# Reshaping a minibinder's interface with a DUF432 protein

The target is a DUF432 domain-containing protein from Euryarchaeota.

Target sequence: MFDIKKFGIEIEEDNGRYIYRRNGIEKVVFGKKIIFDLFPIVSSGISNYLQLKLRIPLVIAPGDKIKLEVTAPYDIEVRALKKKKWIPLETIYIQKEKYTLYGPVESGILCRYFESEIGKKEDTAILSLKIENQTKEWQEIKKIVFPAKFHLYCDKKIYYPPLDLVLNNLGLTVSKSEAVKGLREIERLIKDIGIQKKYTMVWGY

Starting minibinder: DDSLRRALIFLLKVRNGKYTREEAFKILKKLLKEHGATFEEFEEYVKSESGKKIEDYTLEEIAEFLVEFFLELKRSQ

Every structure and outcome described here is a computed prediction, not a measurement.

## The binding faces of helices 1 and 4

The first mutant is R5F+E68L+L71W. On binder helix 1, R5 hydrogen-bonds to the backbone of target G108. On helix 4, E68 forms a salt bridge with target K96, and L71 rests against target E97 and Y99. Computed binding is far weaker than for the starting design, which remains the baseline. No reliable bound arrangement emerges, perhaps because hydrophobic side chains cannot replace the two polar links.

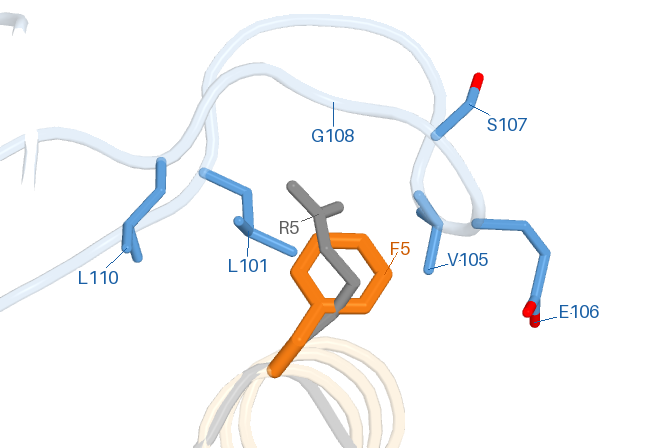
R5F overlaid on the baseline pose near target L101 and G108, with the old side chain gray, the new one orange and target residues blue. In every panel, a dashed line is a polar contact in that particular model; the text goes by what most predictions agree on, which may be fewer bonds.

L4K+L8V+K13M alters helix 1 alone. L4 touches target I46 and Y99, L8 lies along target Y99, T100 and L101, and K13 meets target V105 while pairing with E106. With these mutations, the binder's predicted hold loosens greatly, and its placement becomes uncertain. A charge at position 4 and a shorter side chain at 8 plausibly spoil the hydrophobic fit.

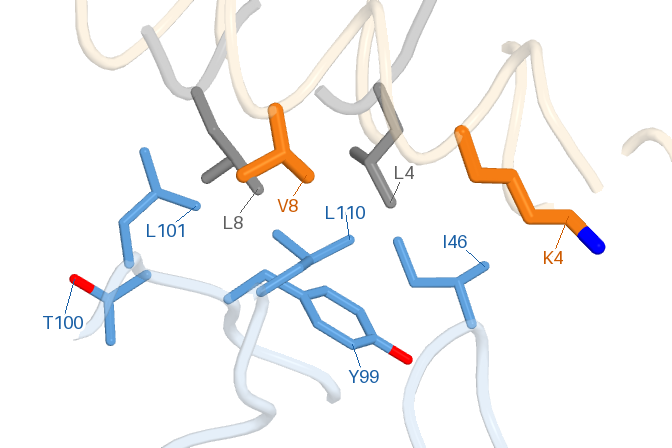
L8V and L4K beside target I46, Y99, T100 and L101.

L4F+R5V+K13R+R75E revisits three helix 1 contacts and adds R75, which lies against target Y93, hydrogen-bonds to it and pairs with target E97. With this set in place, the target is predicted to be engaged far worse than by the baseline. There is no dependable complex to inspect, but glutamate at 75 could repel target E97.

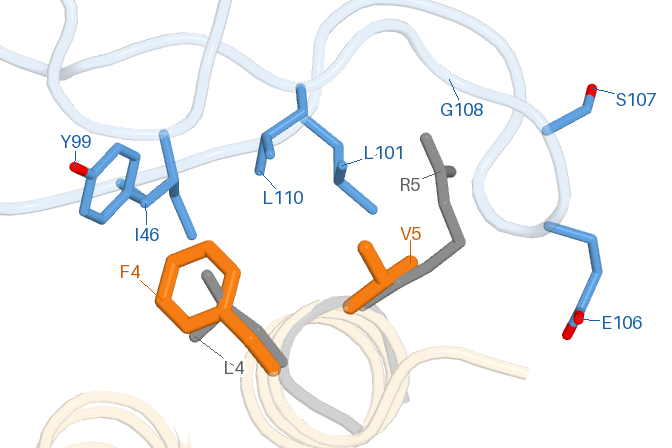
L4F and R5V overlaid on the baseline pose near target I46, Y99 and G108.

R5S+L8V+K74F+R75F replaces both interface arginines, shortens L8 and changes K74, which only grazes target I46. In this mutant, the modelled association is much weaker than in the baseline. The binder finds no clear resting place, possibly because both helices lose an arginine's long polar reach.

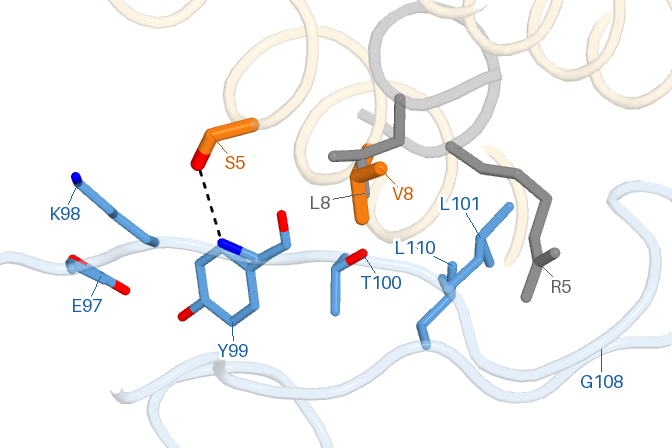
L8V and R5S with target Y99, T100, L101 and G108.

R5V+L8H+K13S+L71F changes the residues facing target G108, L101, E106 and Y99, respectively. The calculation gives far weaker binding, with no trustworthy geometry. Polar histidine may suit the surface under L8 poorly, although any of the four mutations could contribute.

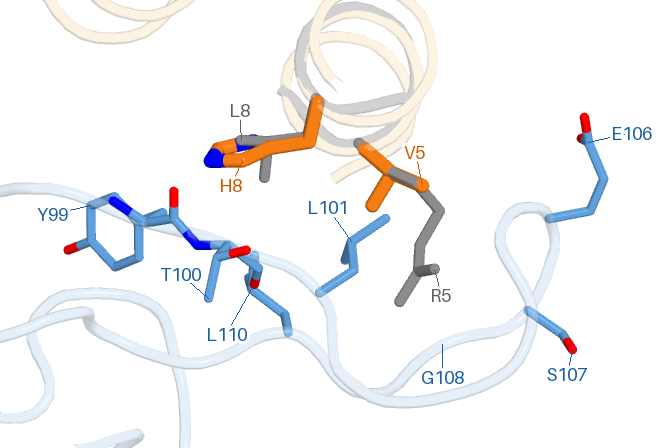
L8H and R5V overlaid on the baseline pose near target Y99, L101 and G108.

## Around the target's K96 and E106

K13Y+F25I+E68D+L71V removes the lysine paired with target E106, shortens the acid paired with target K96 and trims the leucine against target E97 and Y99. F25, on binder helix 2, has no lasting contact with the target. With these mutations, the predicted hold tightens, and all four enter the baseline.

D68 keeps the salt bridge, while V71 retains both neighbors and adds target I46. Neither Y13 nor I25 makes a steady target contact. Helix 1 adjusts: binder R6 now pairs with target E106, and R5 gains packing against target L101 and a hydrogen bond to the V105 backbone. Binder I9 loses touch with target E106, and L12 with target L101. Shorter helix 4 side chains may let the binder settle more comfortably, but no single mutation can take the credit.

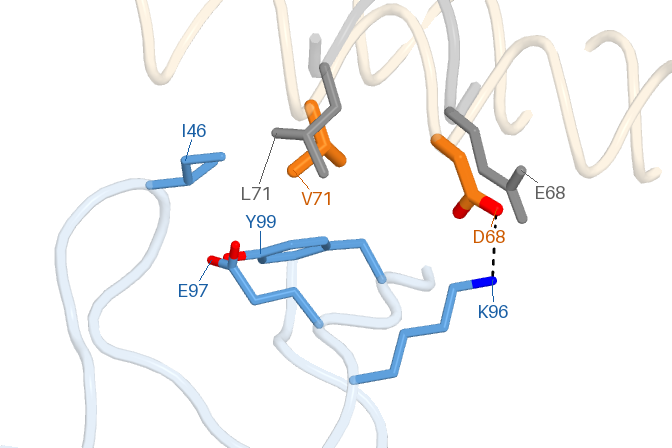
L71V and E68D with target I46, K96, E97 and Y99.

## The target's V105 to G108 loop and neighboring strands

In R5F+I9W+L12M+R75L, three mutations face one target loop: R5 bonds to its backbone at V105 and G108, I9 leans on V105, and L12 just brushes it. R75 holds target Y93 and E97. With this set in place, predicted engagement is far poorer than the new baseline's, and no convincing complex forms. Two large aromatic groups may crowd the loop while the arginines' hydrogen bonds disappear.

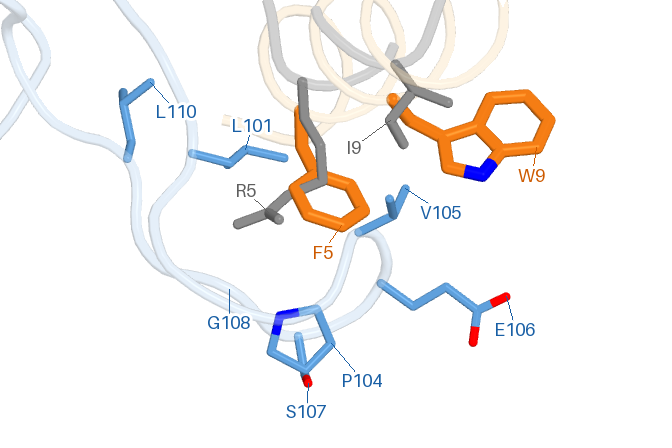
R5F and I9W beside target L101, V105, E106 and G108.

R5A+K74I+R75Q removes the same two arginines along with K74, which now rests against target I46. In this mutant, the computed association is much weaker than in the baseline. Its contacts cannot be assigned reliably, but since little bulk is introduced, lost polar interactions seem a likelier cause than crowding.

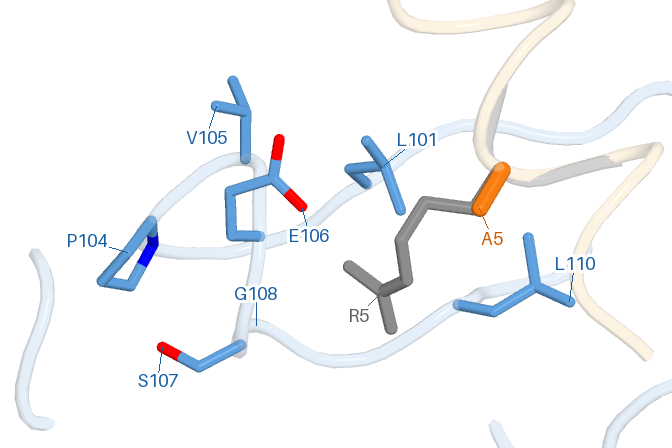
R5A overlaid on the baseline pose near target L101, V105 and G108.

L4M+R5G+L8F+K74V changes L4, now against target Y99 and L110, together with the loop-binding R5, the strand-facing L8 and K74 beside target I46. Computed binding is far weaker, leaving the docking unresolved. Glycine has no side chain to reach the loop and tends to destabilize helices, while phenylalanine may fit poorly at position 8.

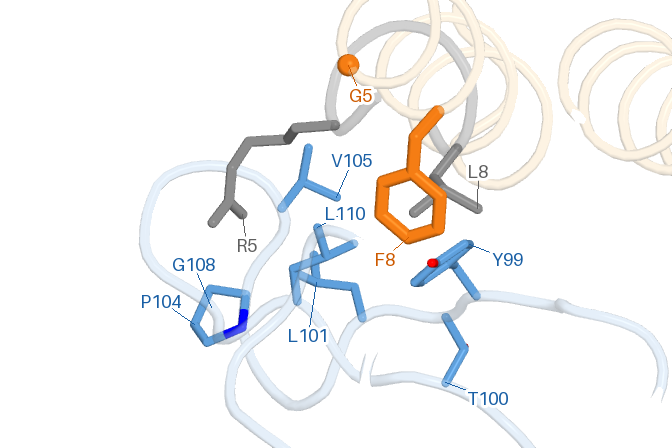
L8F and R5G with target Y99, T100, L101 and G108.

R5D+L8K+D68L reverses the charge facing the target loop, puts a charge against target Y99 to L101, and removes the partner of target K96. With these mutations, the expected hold loosens sharply, and the binder has no well-defined position. Aspartate cannot donate arginine's hydrogen bonds to backbone carbonyls, and burying lysine at 8 would probably be costly.

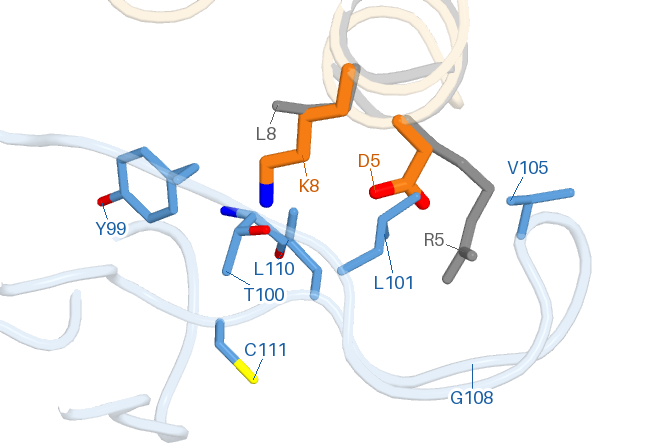
R5D and L8K overlaid on the baseline pose near target Y99, L101 and G108.

R5M+D68A+V71K again replaces the partners of the target loop and K96, and also changes the valine touching target I46, E97 and Y99. With the three in place, the target is predicted to be engaged much less well than by the baseline. No credible arrangement shows whether K71 could pair with target E97. Methionine is long but lacks arginine's donors, so length alone may be insufficient at position 5.

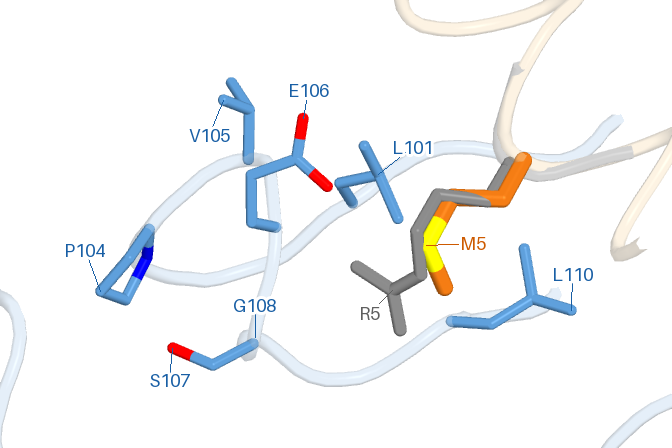
R5M overlaid on the baseline pose near target L101, V105 and G108.

## Along helix 1, from position 4 to position 13

L12Y+E41Q+V67S enlarges the leucine that skims target V105. Binder E41 on helix 3 and V67 on helix 4 have no persistent target contacts. In this mutant, the modelled association is stronger than in the baseline, and all three mutations are carried forward.

Y12 now sits against target V105, while Q41 and S67 still make no steady contact. Binder I9 regains target E106, Y13 hydrogen-bonds to that same glutamate, and D68 adds a salt bridge to target K98. In exchange, R5 gives up target L101 and the V105 backbone, and R6 releases target E106. The tyrosine ring plausibly spans a gap that leucine leaves, although the other two mutations may help indirectly.

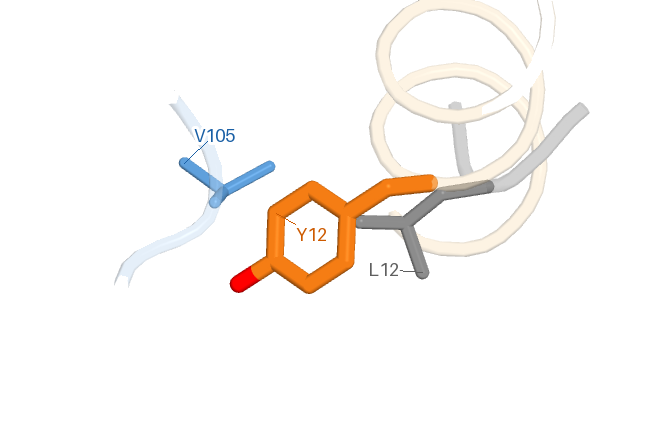
L12Y beside target V105.

L4A+R5K+Y12F+R75Y cuts back the leucine touching target I46, Y99 and L110. It also makes conservative swaps opposite target G108 and V105, and replaces the arginine at target Y93 and E97. The calculation gives far weaker binding than for the updated baseline, without a dependable pose. Alanine probably leaves a hydrophobic gap and tyrosine cannot form a salt bridge, so the conservative swaps cannot be judged separately.

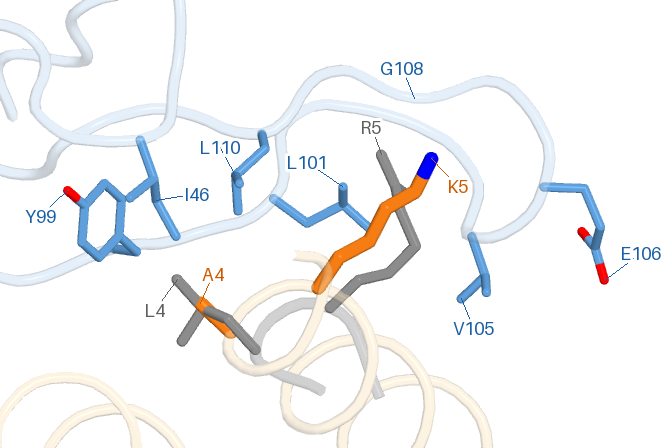
R5K and L4A with target I46, Y99, G108 and L110.

L4I+Y13R+K53N+V71I changes that same leucine, the tyrosine bonded to target E106, and the valine against target E97 and Y99. K53 lies in a binder loop with no steady target contact. With these mutations, the predicted hold loosens.

R13 forms a salt bridge with target E106, I71 keeps valine's contacts, and R5 regains target L101. However, I4 reaches only target I46 and Y99, losing L110. Isoleucine branches closer to the backbone than leucine, which may explain that loss. A new salt bridge does not guarantee a better design.

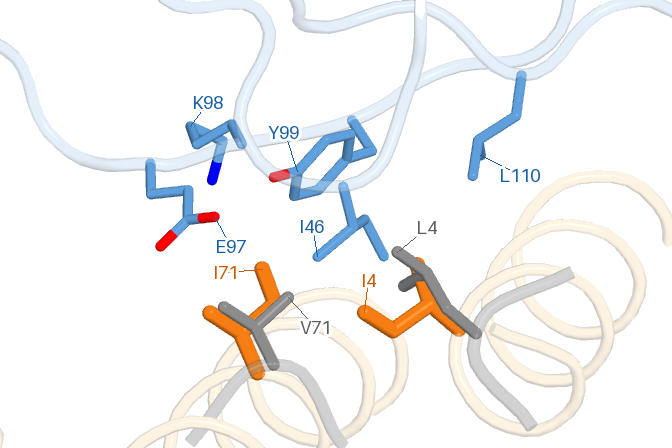
L4I and V71I with target I46, E97, Y99 and L110.

## The end of helix 4 and the partners of target E106

Y13E+V71L+R75S replaces the hydrogen-bond donor to target E106, restores the original leucine beside target E97 and Y99, and shortens the residue holding target Y93 and E97. With this set in place, predicted engagement is far worse than the baseline's.

L71 keeps the same neighbors, but E13 and S75 make no lasting target contacts. Binder I9 loses target E106 and K74 loses target I46, although R6 pairs with E106 again. Serine is probably too short to do arginine's work, and E13 may be repelled by the target's glutamate.

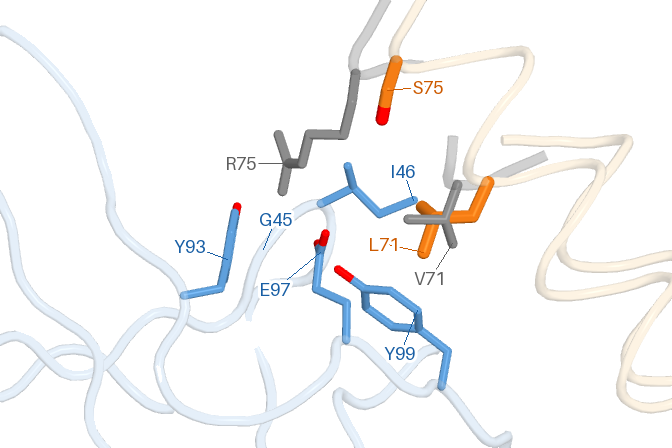
V71L and R75S with target I46, Y93, E97 and Y99.

I9M+Y13K+D68W+R75M changes both residues touching target E106, the aspartate paired with target K96 and K98, and the arginine paired with target E97. In this mutant, the association is expected to be much weaker than in the baseline. The binder cannot be placed with confidence, plausibly because helix 4 loses its charge complementarity.

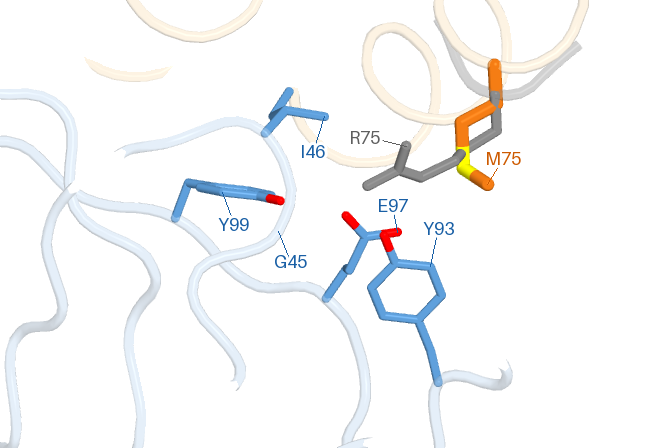
R75M overlaid on the baseline pose near target I46, Y93 and E97.

I9K+Y57L+T58S+K74A alters I9, which lies against target V105 and E106, and K74, which meets target I46. Binder loop residues Y57 and T58 have no regular target contact. Computed binding is weaker, so the baseline stands.

K9 preserves the packing and adds a salt bridge to target E106, whereas A74 no longer reaches target I46. That loss may outweigh an exposed charge pair, though the loop mutations could have effects that the contacts do not reveal.

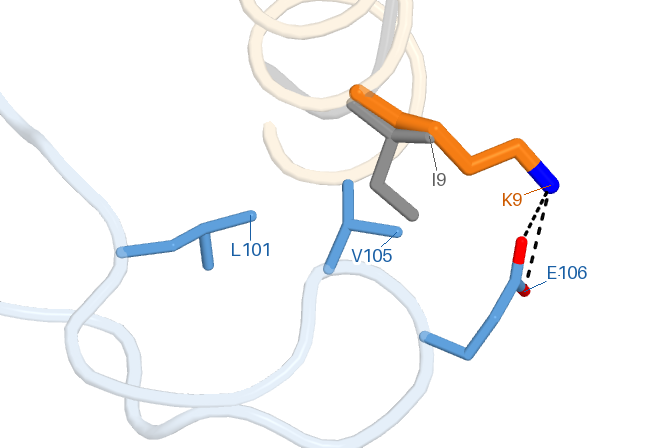
I9K with target L101, V105 and E106.

## The interface as a whole

The best design carries K13Y+F25I+E68D+L71V and L12Y+E41Q+V67S, and is predicted to bind far better than the starting design.

Final sequence: DDSLRRALIFLYYVRNGKYTREEAIKILKKLLKEHGATFEQFEEYVKSESGKKIEDYTLEEIAEFLSDFFVELKRSQ

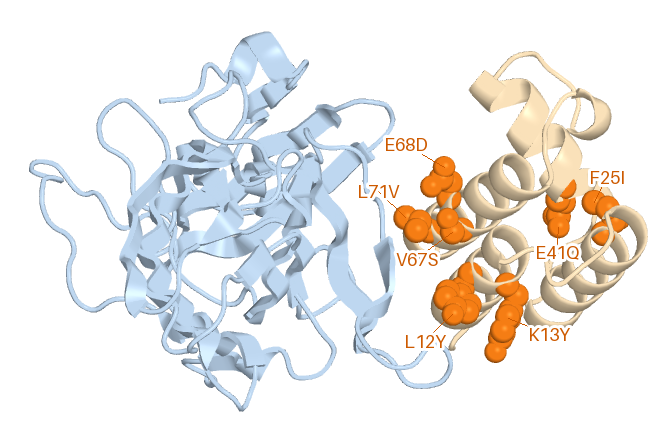
The final complex, with the target pale blue, the binder pale orange and side chains that differ from the start as orange spheres.

Because every mutant combines several mutations, the preferences at individual positions are inferences. On binder helix 1, the predictions favor leucine at 4 against target I46, Y99 and L110, leucine at 8 along target Y99 to L101, and arginine at 5 to reach the target's G108 backbone. Further along, they favor I9 and Y12 around target V105, with Y13 offering a hydrogen bond to target E106.

On helix 4, the predictions favor a short acid at 68 for target K96 and K98, and a compact hydrophobic residue at 71 against target E97 and Y99. Lysine at 74 supplies a long side chain to meet target I46, while arginine at 75 combines packing, hydrogen bonding and charge pairing at target Y93 and E97.

They argue most consistently against replacing binder R5, L8 or R75, or removing the acid at 68: every mutant that does so has far weaker predicted binding. They also disfavor combinations that put lysine at the hydrophobic positions 4, 8 or 71, or an aromatic ring at 71. The favored designs keep this central chemistry and adjust the size and reach of the side chains around it.